# Fitting a Helical Minibinder to a Histidine Kinase

How do you cover a long, oily strip of helix when it is bordered by charges? That was the problem posed by this site on a histidine kinase from Pseudomonadota, where leucines and isoleucines lie among arginines, lysines and glutamates.

Here is the target: MDTNADRLRKPASDAAIAHVPVEERYRTLVDAIQDYAIFLLDPTGHIASWNAGAQRIKGYHADEILGQHFSVFYPAEAIAQNHPGEELKRAAALGRWEDEGWRIRKDGSLFWANVVITALRDEDGDLIGFAKVTRDLTERERLKQLEYASELASRVEATREEEKKRIARELHDDLGQQLTALKMIITALLADDSTTPEALAYARERTLAMSHAIDHALASVRRLAAGLRPTMLDDLGLLPALDWLVTDFGQHTGLRVALNCNTHTVAFNDAASTALFRIVQEGLTNVARHATSATKVVVDLRCDRSNCELAIHNDGAVVTHSTKPAAGRPPSSGIAGIRERVRRLGGTFAAGPLPQGGYRIQLAIPRTAIALDLPSGR

And here is the starting binder, 68 residues forming two helices: SSSSGGGGDEERRREEERRRLLAYLNKLEELQLALLDFLDAIDNGDPLEEIRRKARRVLDAYYEVMAF

The two are predicted to dock like this:
Amino acid sequence: MDTNADRLRKPASDAAIAHVPVEERYRTLVDAIQDYAIFLLDPTGHIASWNAGAQRIKGYHADEILGQHFSVFYPAEAIAQNHPGEELKRAAALGRWEDEGWRIRKDGSLFWANVVITALRDEDGDLIGFAKVTRDLTERERLKQLEYASELASRVEATREEEKKRIARELHDDLGQQLTALKMIITALLADDSTTPEALAYARERTLAMSHAIDHALASVRRLAAGLRPTMLDDLGLLPALDWLVTDFGQHTGLRVALNCNTHTVAFNDAASTALFRIVQEGLTNVARHATSATKVVVDLRCDRSNCELAIHNDGAVVTHSTKPAAGRPPSSGIAGIRERVRRLGGTFAAGPLPQGGYRIQLAIPRTAIALDLPSGR
Amino acid sequence: SSSSGGGGDEERRREEERRRLLAYLNKLEELQLALLDFLDAIDNGDPLEEIRRKARRVLDAYYEVMAF
Repeated sequence: MDTNADRLRKPASDAAIAHVPVEERYRTLVDAIQDYAIFLLDPTGHIASWNAGAQRIKGYHADEILGQHFSVFYPAEAIAQNHPGEELKRAAALGRWEDEGWRIRKDGSLFWANVVITALRDEDGDLIGFAKVTRDLTERERLKQLEYASELASRVEATREEEKKRIARELHDDLGQQLTALKMIITALLADDSTTPEALAYARERTLAMSHAIDHALASVRRLAAGLRPTMLDDLGLLPALDWLVTDFGQHTGLRVALNCNTHTVAFNDAASTALFRIVQEGLTNVARHATSATKVVVDLRCDRSNCELAIHNDGAVVTHSTKPAAGRPPSSGIAGIRERVRRLGGTFAAGPLPQGGYRIQLAIPRTAIALDLPSGR
Repeated sequence: SSSSGGGGDEERRREEERRRLLAYLNKLEELQLALLDFLDAIDNGDPLEEIRRKARRVLDAYYEVMAF
């Protein structure tokens, strides 16, 4: 055998790790995994072990968390729904359970976690506890939400530019030539006393054709002036357009979005329909950009005799920005746009964090600013 | 680079565009009314001087549209 091959084949590192006792090798491996929180629970959910990754991710030292119930890592809303208990129940029934959700660190901050819970049983099949493995995915989900908000803004701007180009083409190509021809005929009719029945018949024919062309152009200009509304709002009305908007938002963001309406009997005027659609659009964009801990959004539209109320509510926490705005320039936000739209309709606006976590935008618009169906004399 | 500004400035620009389009729409509507009035004068057999007066109103409305 070649002496050079002998020198190159000496396996120093493999021999060293192989001499560590098996139990100690597994303990060392679990503590080397710092990107995962790995710990044991007894059958009732009390913490029985705590690796270095768990300390890094969740913020607790082992001596302060051992013996505690694992529900301390859950938001109050999830505890009220017995989410921790349901996870253990499912893991016990299925042997293994995987889910994603918000968890709370020691410092009170929220993080998005992938969680795997495995039921542990003795040789008789009796439940002895659980193994829980948690991975912190917060930065990945934040980047995904920021990407969607940027894409939505780009899509809105691109649609606006395409509509402008279409209208300019219609006005220049289709209407301009007909206007010039009509101007020549009218000018000739006015220029001398040779107005004959034939000249009037021709002027009538061209004027009628021009009138039809103007009707088409007016429809196009009205659409562009109403903003870049989806055609669906014009064709089907406010409620179907909102349903499309929340469905599209949910598909693109992965957030659960619920739309609750009691307004089937209310006919909204065009100004109110456009404003309400834009407010929901801006509110959802705001959630995607700023509510990085959100998992669910509820859009609630309710009308009574005096007001129509719209609420946009998300769970989780709002990202806190530490940067002060430049003097004379307030921070940009969709909230300012929403407030201005509500003000123009004569409504009231409120926004802020909820006591149990999350954020709520709430507004009320007078029925008189909305109604097409108000009974006479009421 | 600043993290601020896009939403508010963009909203003001959109409102200015909307206002200009509404003004143009008003001029198109005025032309349409003038055209229909001229058509009615022809169809009703109005005196030729009245037909010519309405034709001049069409021309005036045309120039207002083209000035936009």

Models generated the interfaces and the effects on binding were predicted from them, so nothing here was measured. At each step, a script made substitutions in the best design so far, which I'll call the incumbent. Residue numbers up to 68 are the binder's, and higher ones are the target's.

## Along the first helix

We began with asparagine 26 to aspartate, and the predicted outcome for engagement of the target was no change. Neither side chain made steady contact from this spot on the first helix, so the new charge presumably had nothing to act on.

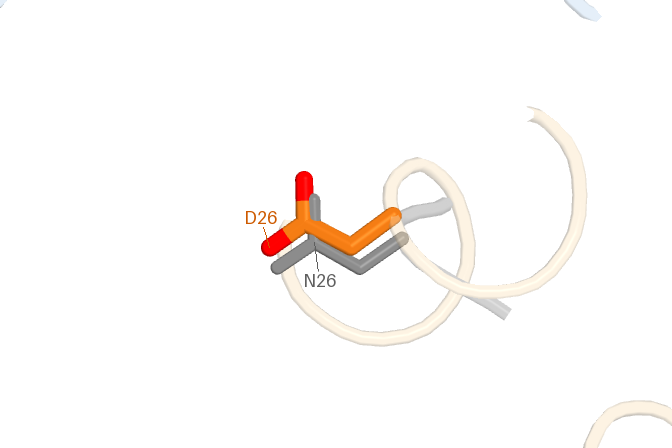
Asparagine 26 to aspartate, with the old side chain gray and the new one orange; target residues, blue in these close-ups, are too distant to appear here. The close-ups each come from a single predicted structure, whose polar contacts are dashed; the discussion ignores those that don't recur across predictions.

Step two combined arginine 14 to phenylalanine with arginine 18 to leucine. My guess, going by the prediction, was that the pair left binding unchanged. Arg14 had lain against the target's like-charged Arg160, whereas the phenylalanine found Leu228. Leu18 settled onto Ala225, which the arginine had only grazed. But the binder's Leu21 lost Leu224 and its Leu28 lost Leu218, so gains and losses may have cancelled.

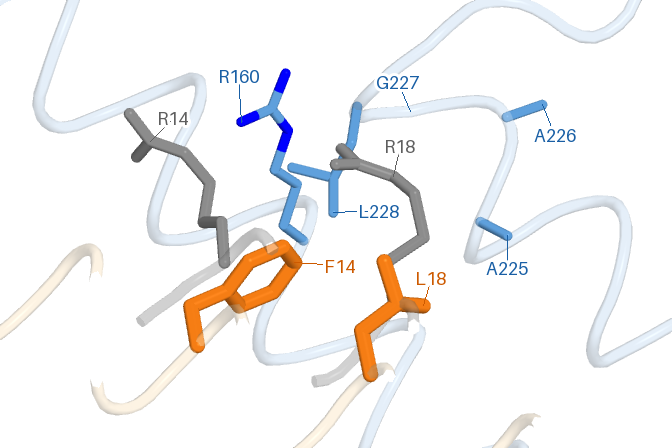
Arginine 14 to phenylalanine and arginine 18 to leucine, with target Arg160, Ala225 and Leu228.

Step three tried arginine 14 to histidine and arginine 18 to tyrosine. Against the incumbent, predicted binding was a tie. His14 just brushed the target's Glu157, while Tyr18 rested on Ala225 and Leu228. Once again, extra nonpolar contact at this end brought no net benefit.

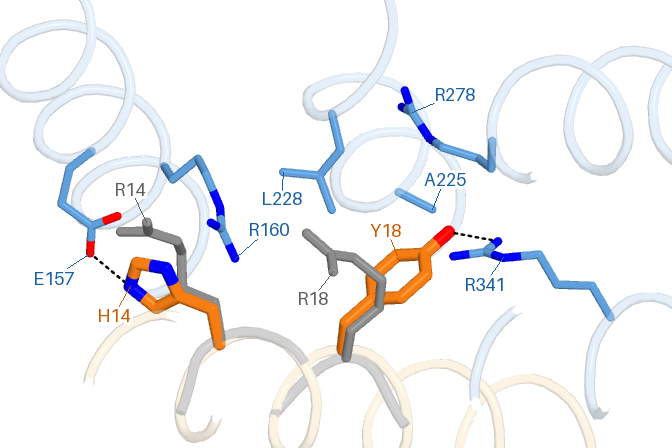
Arginine 14 to histidine and arginine 18 to tyrosine, with target Glu157, Arg160, Ala225 and Leu228.

Next came arginine 13 to asparagine with phenylalanine 38 to leucine, and the computed outcome was no change. Asn13 made no steady contact, ending a like-charge encounter with the target's Lys164. Far along the same helix, Phe38 had covered Ile186, Leu189, Ala203 and Thr207, a patch the smaller leucine hardly reached. Perhaps relieved repulsion offset lost packing. The starting design remained the incumbent.

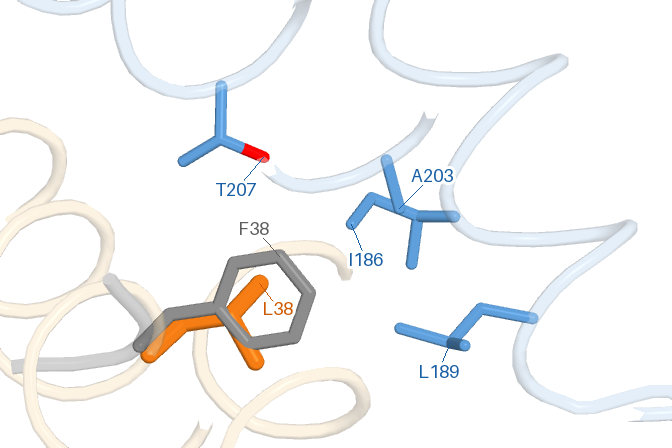
Phenylalanine 38 to leucine, with target Ile186, Leu189, Ala203 and Thr207.

Step five paired glutamate 17 to leucine with leucine 35 to methionine. My expectation from the model was that they strengthened binding. Glu17 had formed salt bridges with the target's Arg160 and Lys164; leucine instead lay against Leu228 and Lys165, whose long carbon chain can serve as a nonpolar surface. Met35, longer and more flexible than leucine, kept Leu182, Thr207 and Met210 and extended to Ser211 and Ile214.

The pose also shifted, giving the binder's Arg14 a salt bridge to Glu161 and its Tyr24 a hydrogen bond to His172. I couldn't divide the credit between the substitutions, and both went into the new incumbent.

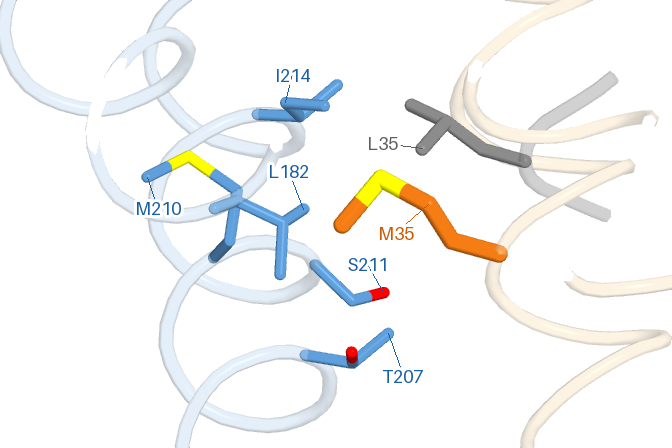
Leucine 35 to methionine, with target Leu182, Thr207, Met210, Ser211 and Ile214.

## The second helix and the charged end

Step six was leucine 59 to isoleucine, on the second helix. In predicted binding, the advantage went to the variant. Leucine had touched the target's Lys183 and Ile186; isoleucine, which branches closer to the backbone, touched Ile186 and Thr187. Nearby, the binder's Val58 gained Ile186, Arg56 gained Leu190, and Tyr63 hydrogen-bonded to Lys183, although Phe38 lost Ile186. I inferred that the new shape seated this helix better. Ile59 was carried forward.

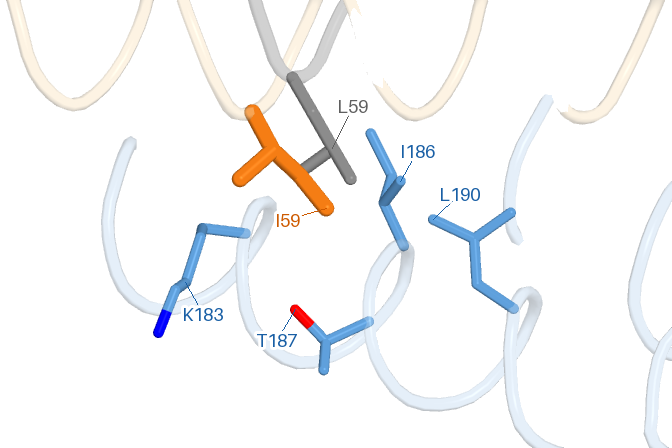
Leucine 59 to isoleucine, with target Lys183, Ile186, Thr187 and Leu190.

For glutamate 10 to alanine with leucine 17 to phenylalanine, back on the first helix, the modelled outcome was no change. Alanine removed a like charge near the target's Glu161 and made no steady contact itself. Phe17 kept Lys165 and Leu228 and added Lys164 and Ala168. There was apparently room for a ring, but the incumbent stood.

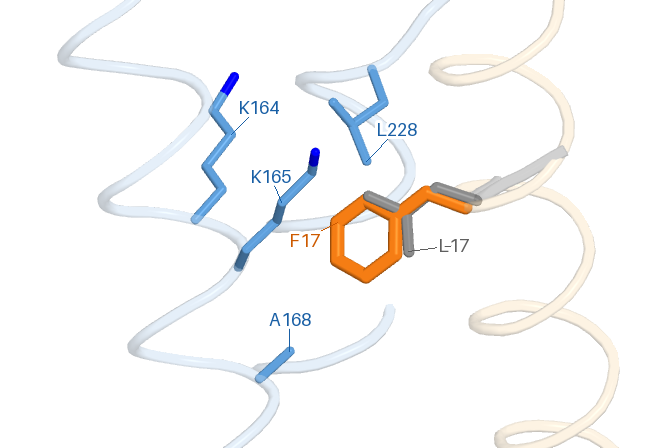
Leucine 17 to phenylalanine, with target Lys164, Lys165, Ala168 and Leu228.

## The central nonpolar face

Step eight was leucine 28 to isoleucine, midway along the first helix. My reading of the prediction was that it weakened binding. Leu28 had bridged the target's Leu175 and Leu218. Isoleucine kept Leu218 but traded Leu175 for Ile214, while the binder's Tyr24 lost Val221 and its Leu31 lost Ile214. The very swap favored at position 59 seemed to spoil the fit here, so Leu28 stayed.

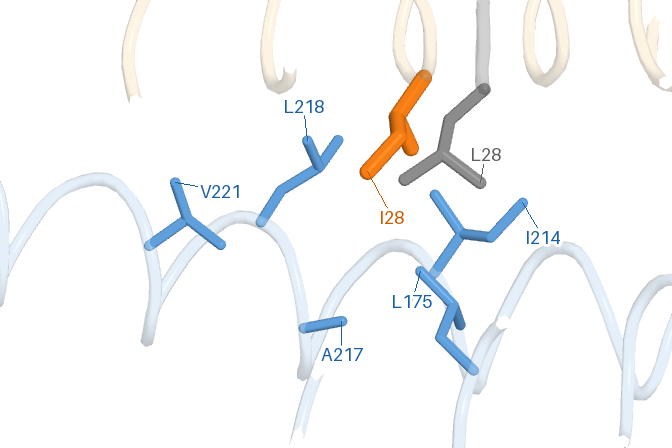
Leucine 28 to isoleucine, with target Leu175, Ile214, Leu218 and Val221.

Step nine made two second-helix substitutions, valine 58 to tyrosine and methionine 66 to leucine. The predicted advantage went to the incumbent, by a wide margin. Val58 had touched the target's Ile186; tyrosine also reached Leu182 and hydrogen-bonded to Thr207. Yet the binder's Met35 lost Leu182, Gln32 lost a hydrogen bond to Ser211, and Ile42 lost Leu200. Meanwhile, Leu66 gave up methionine's contact with Gly176 and only skimmed His172. The bulky ring may have crowded the first helix, though neither substitution was tested alone.

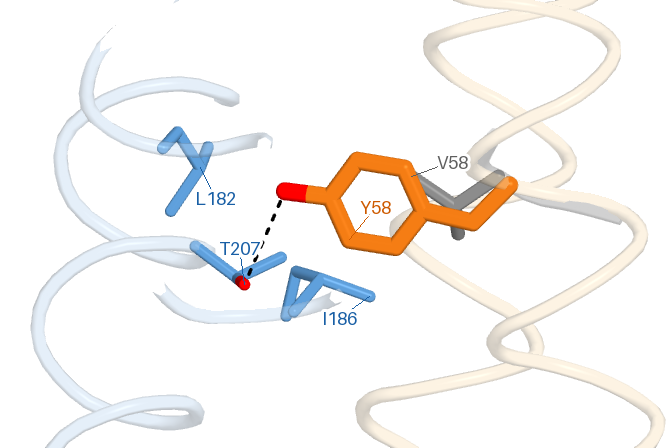
Valine 58 to tyrosine, with target Leu182, Ile186 and Thr207.

Then came leucine 31 to isoleucine with tyrosine 62 to arginine, one on each helix. The predicted outcome was no change. Position 31 kept the target's Leu179 and Ile214. Like the tyrosine, Arg62 lay along Leu179 and Lys183 and hydrogen-bonded to Thr180. It added a bond to Leu179's backbone, but brought positive charge close to Lys183. A long chain with a polar tip could apparently do much of the ring's job. Neither substitution was retained.

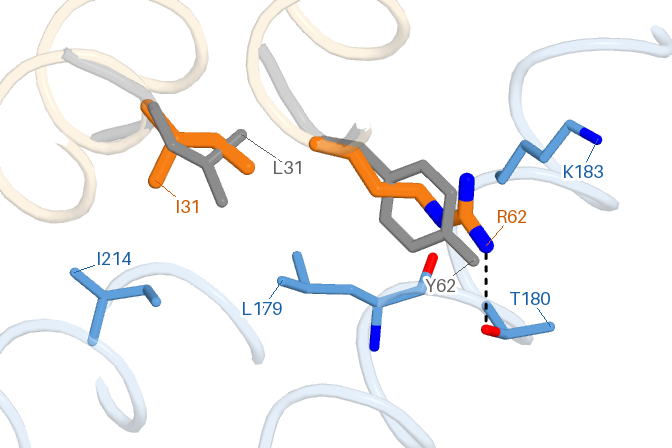
Leucine 31 to isoleucine and tyrosine 62 to arginine, with target Leu179, Thr180, Lys183 and Ile214.

Step eleven combined tyrosine 24 to lysine with methionine 35 to alanine, both on the first helix. My guess from the model was that they greatly weakened binding. Tyr24 had touched the target's Val221 and hydrogen-bonded to His172; lysine held nothing steadily. Alanine lost Leu182 and Ile214 and scarcely reached Thr207 and Met210. The pose shifted, and the binder's Arg14 lost its salt bridge to Glu161. Either substitution could have removed an anchor, and the incumbent stayed.

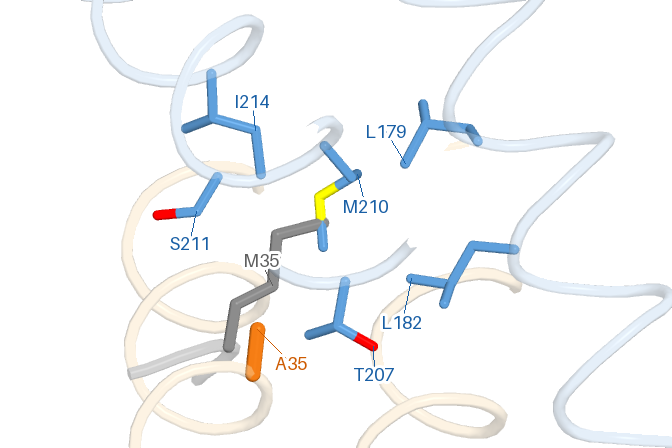
Methionine 35 to alanine, with target Leu182, Thr207, Met210 and Ile214.

## The flanks of the first helix

Step twelve was glutamate 10 to tyrosine with leucine 36 to phenylalanine. Against the incumbent, computed binding was a tie. Tyr10 replaced the repulsion near the target's Glu161 with packing against it and Ala158, plus a hydrogen bond to Glu157's backbone. Phe36 leaned on Ser211, which leucine had barely met. However, the binder's Gln32 lost a hydrogen bond to Ser211 and Met35 lost Leu182, possibly offsetting those gains.

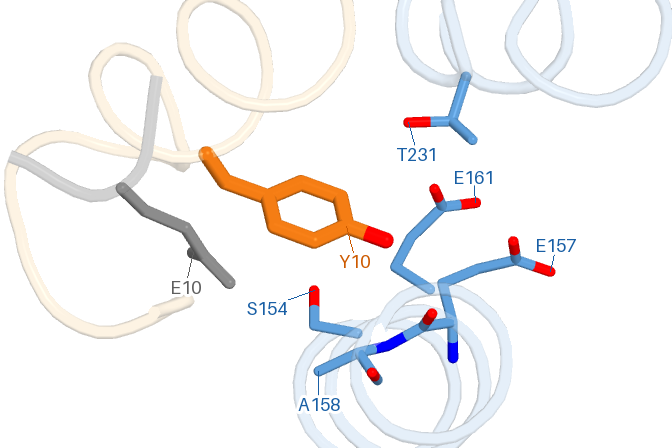
Glutamate 10 to tyrosine, with target Glu157, Ala158 and Glu161.

With leucine 31 to glutamine, the predicted outcome was no change. Glutamine touched the target's Leu179 and Ile214, just as leucine had. Perhaps its methylenes supplied enough packing while its amide stayed within reach of water. The incumbent was kept.

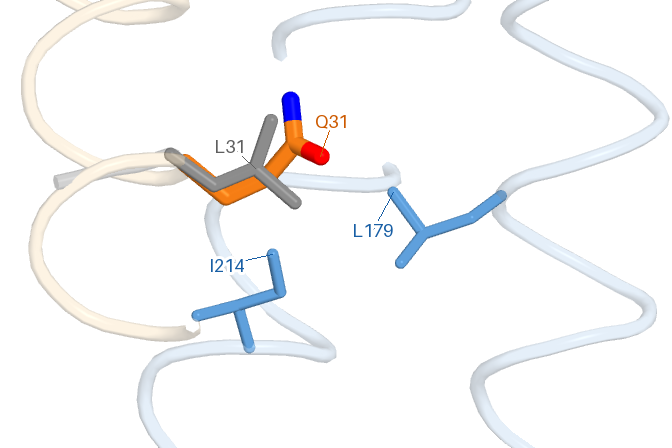
Leucine 31 to glutamine, with target Leu179 and Ile214.

## What this target wants

The overall best came from step six and carried glutamate 17 to leucine, leucine 35 to methionine and leucine 59 to isoleucine. It was predicted to bind far better than the start, with a confidently modelled interface.

Its sequence was: SSSSGGGGDEERRREELRRRLLAYLNKLEELQLAMLDFLDAIDNGDPLEEIRRKARRVIDAYYEVMAF

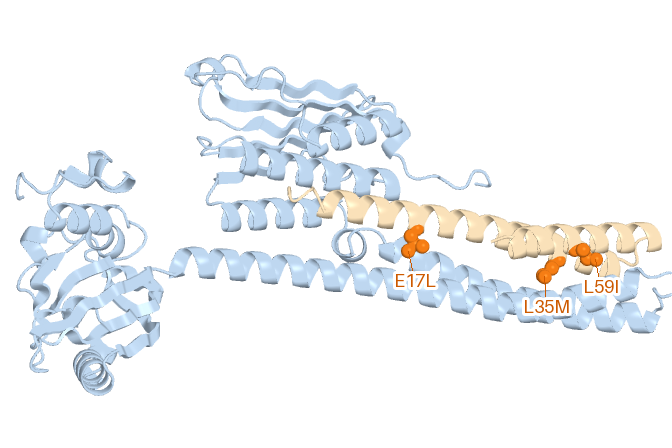
The whole final complex, with the target pale blue, the binder pale orange and the side chains that differ from the start as orange spheres.

So what did the predictions favor? They favored a well-fitted nonpolar face, with leucine at binder position 28 spanning the target's Leu175 and Leu218, and isoleucine at 59 against Ile186 and Thr187. They also favored a nonpolar residue at 17 together with methionine at 35. The best model had Tyr24 bonded to His172, a compact Val58, and Met66 against Gly176. Its other contacts included Leu21, Leu25, Leu39 and Ile42 along the strip, Gln32 bonded to Ser211 and Asp215, and salt bridges from Glu29 to Arg222 and Asp43 to Arg204, though none of those binder residues was varied.

Positions 26 and 31 tolerated the substitutions tried, as did 10, 13, 14, 18, 36, 38 and 62 in pairs. The predictions argued against isoleucine at 28, tyrosine at 58 with leucine at 66, and lysine at 24 with alanine at 35. Added contacts often brought no predicted gain, so judge each side chain by how well its neighbors still fit.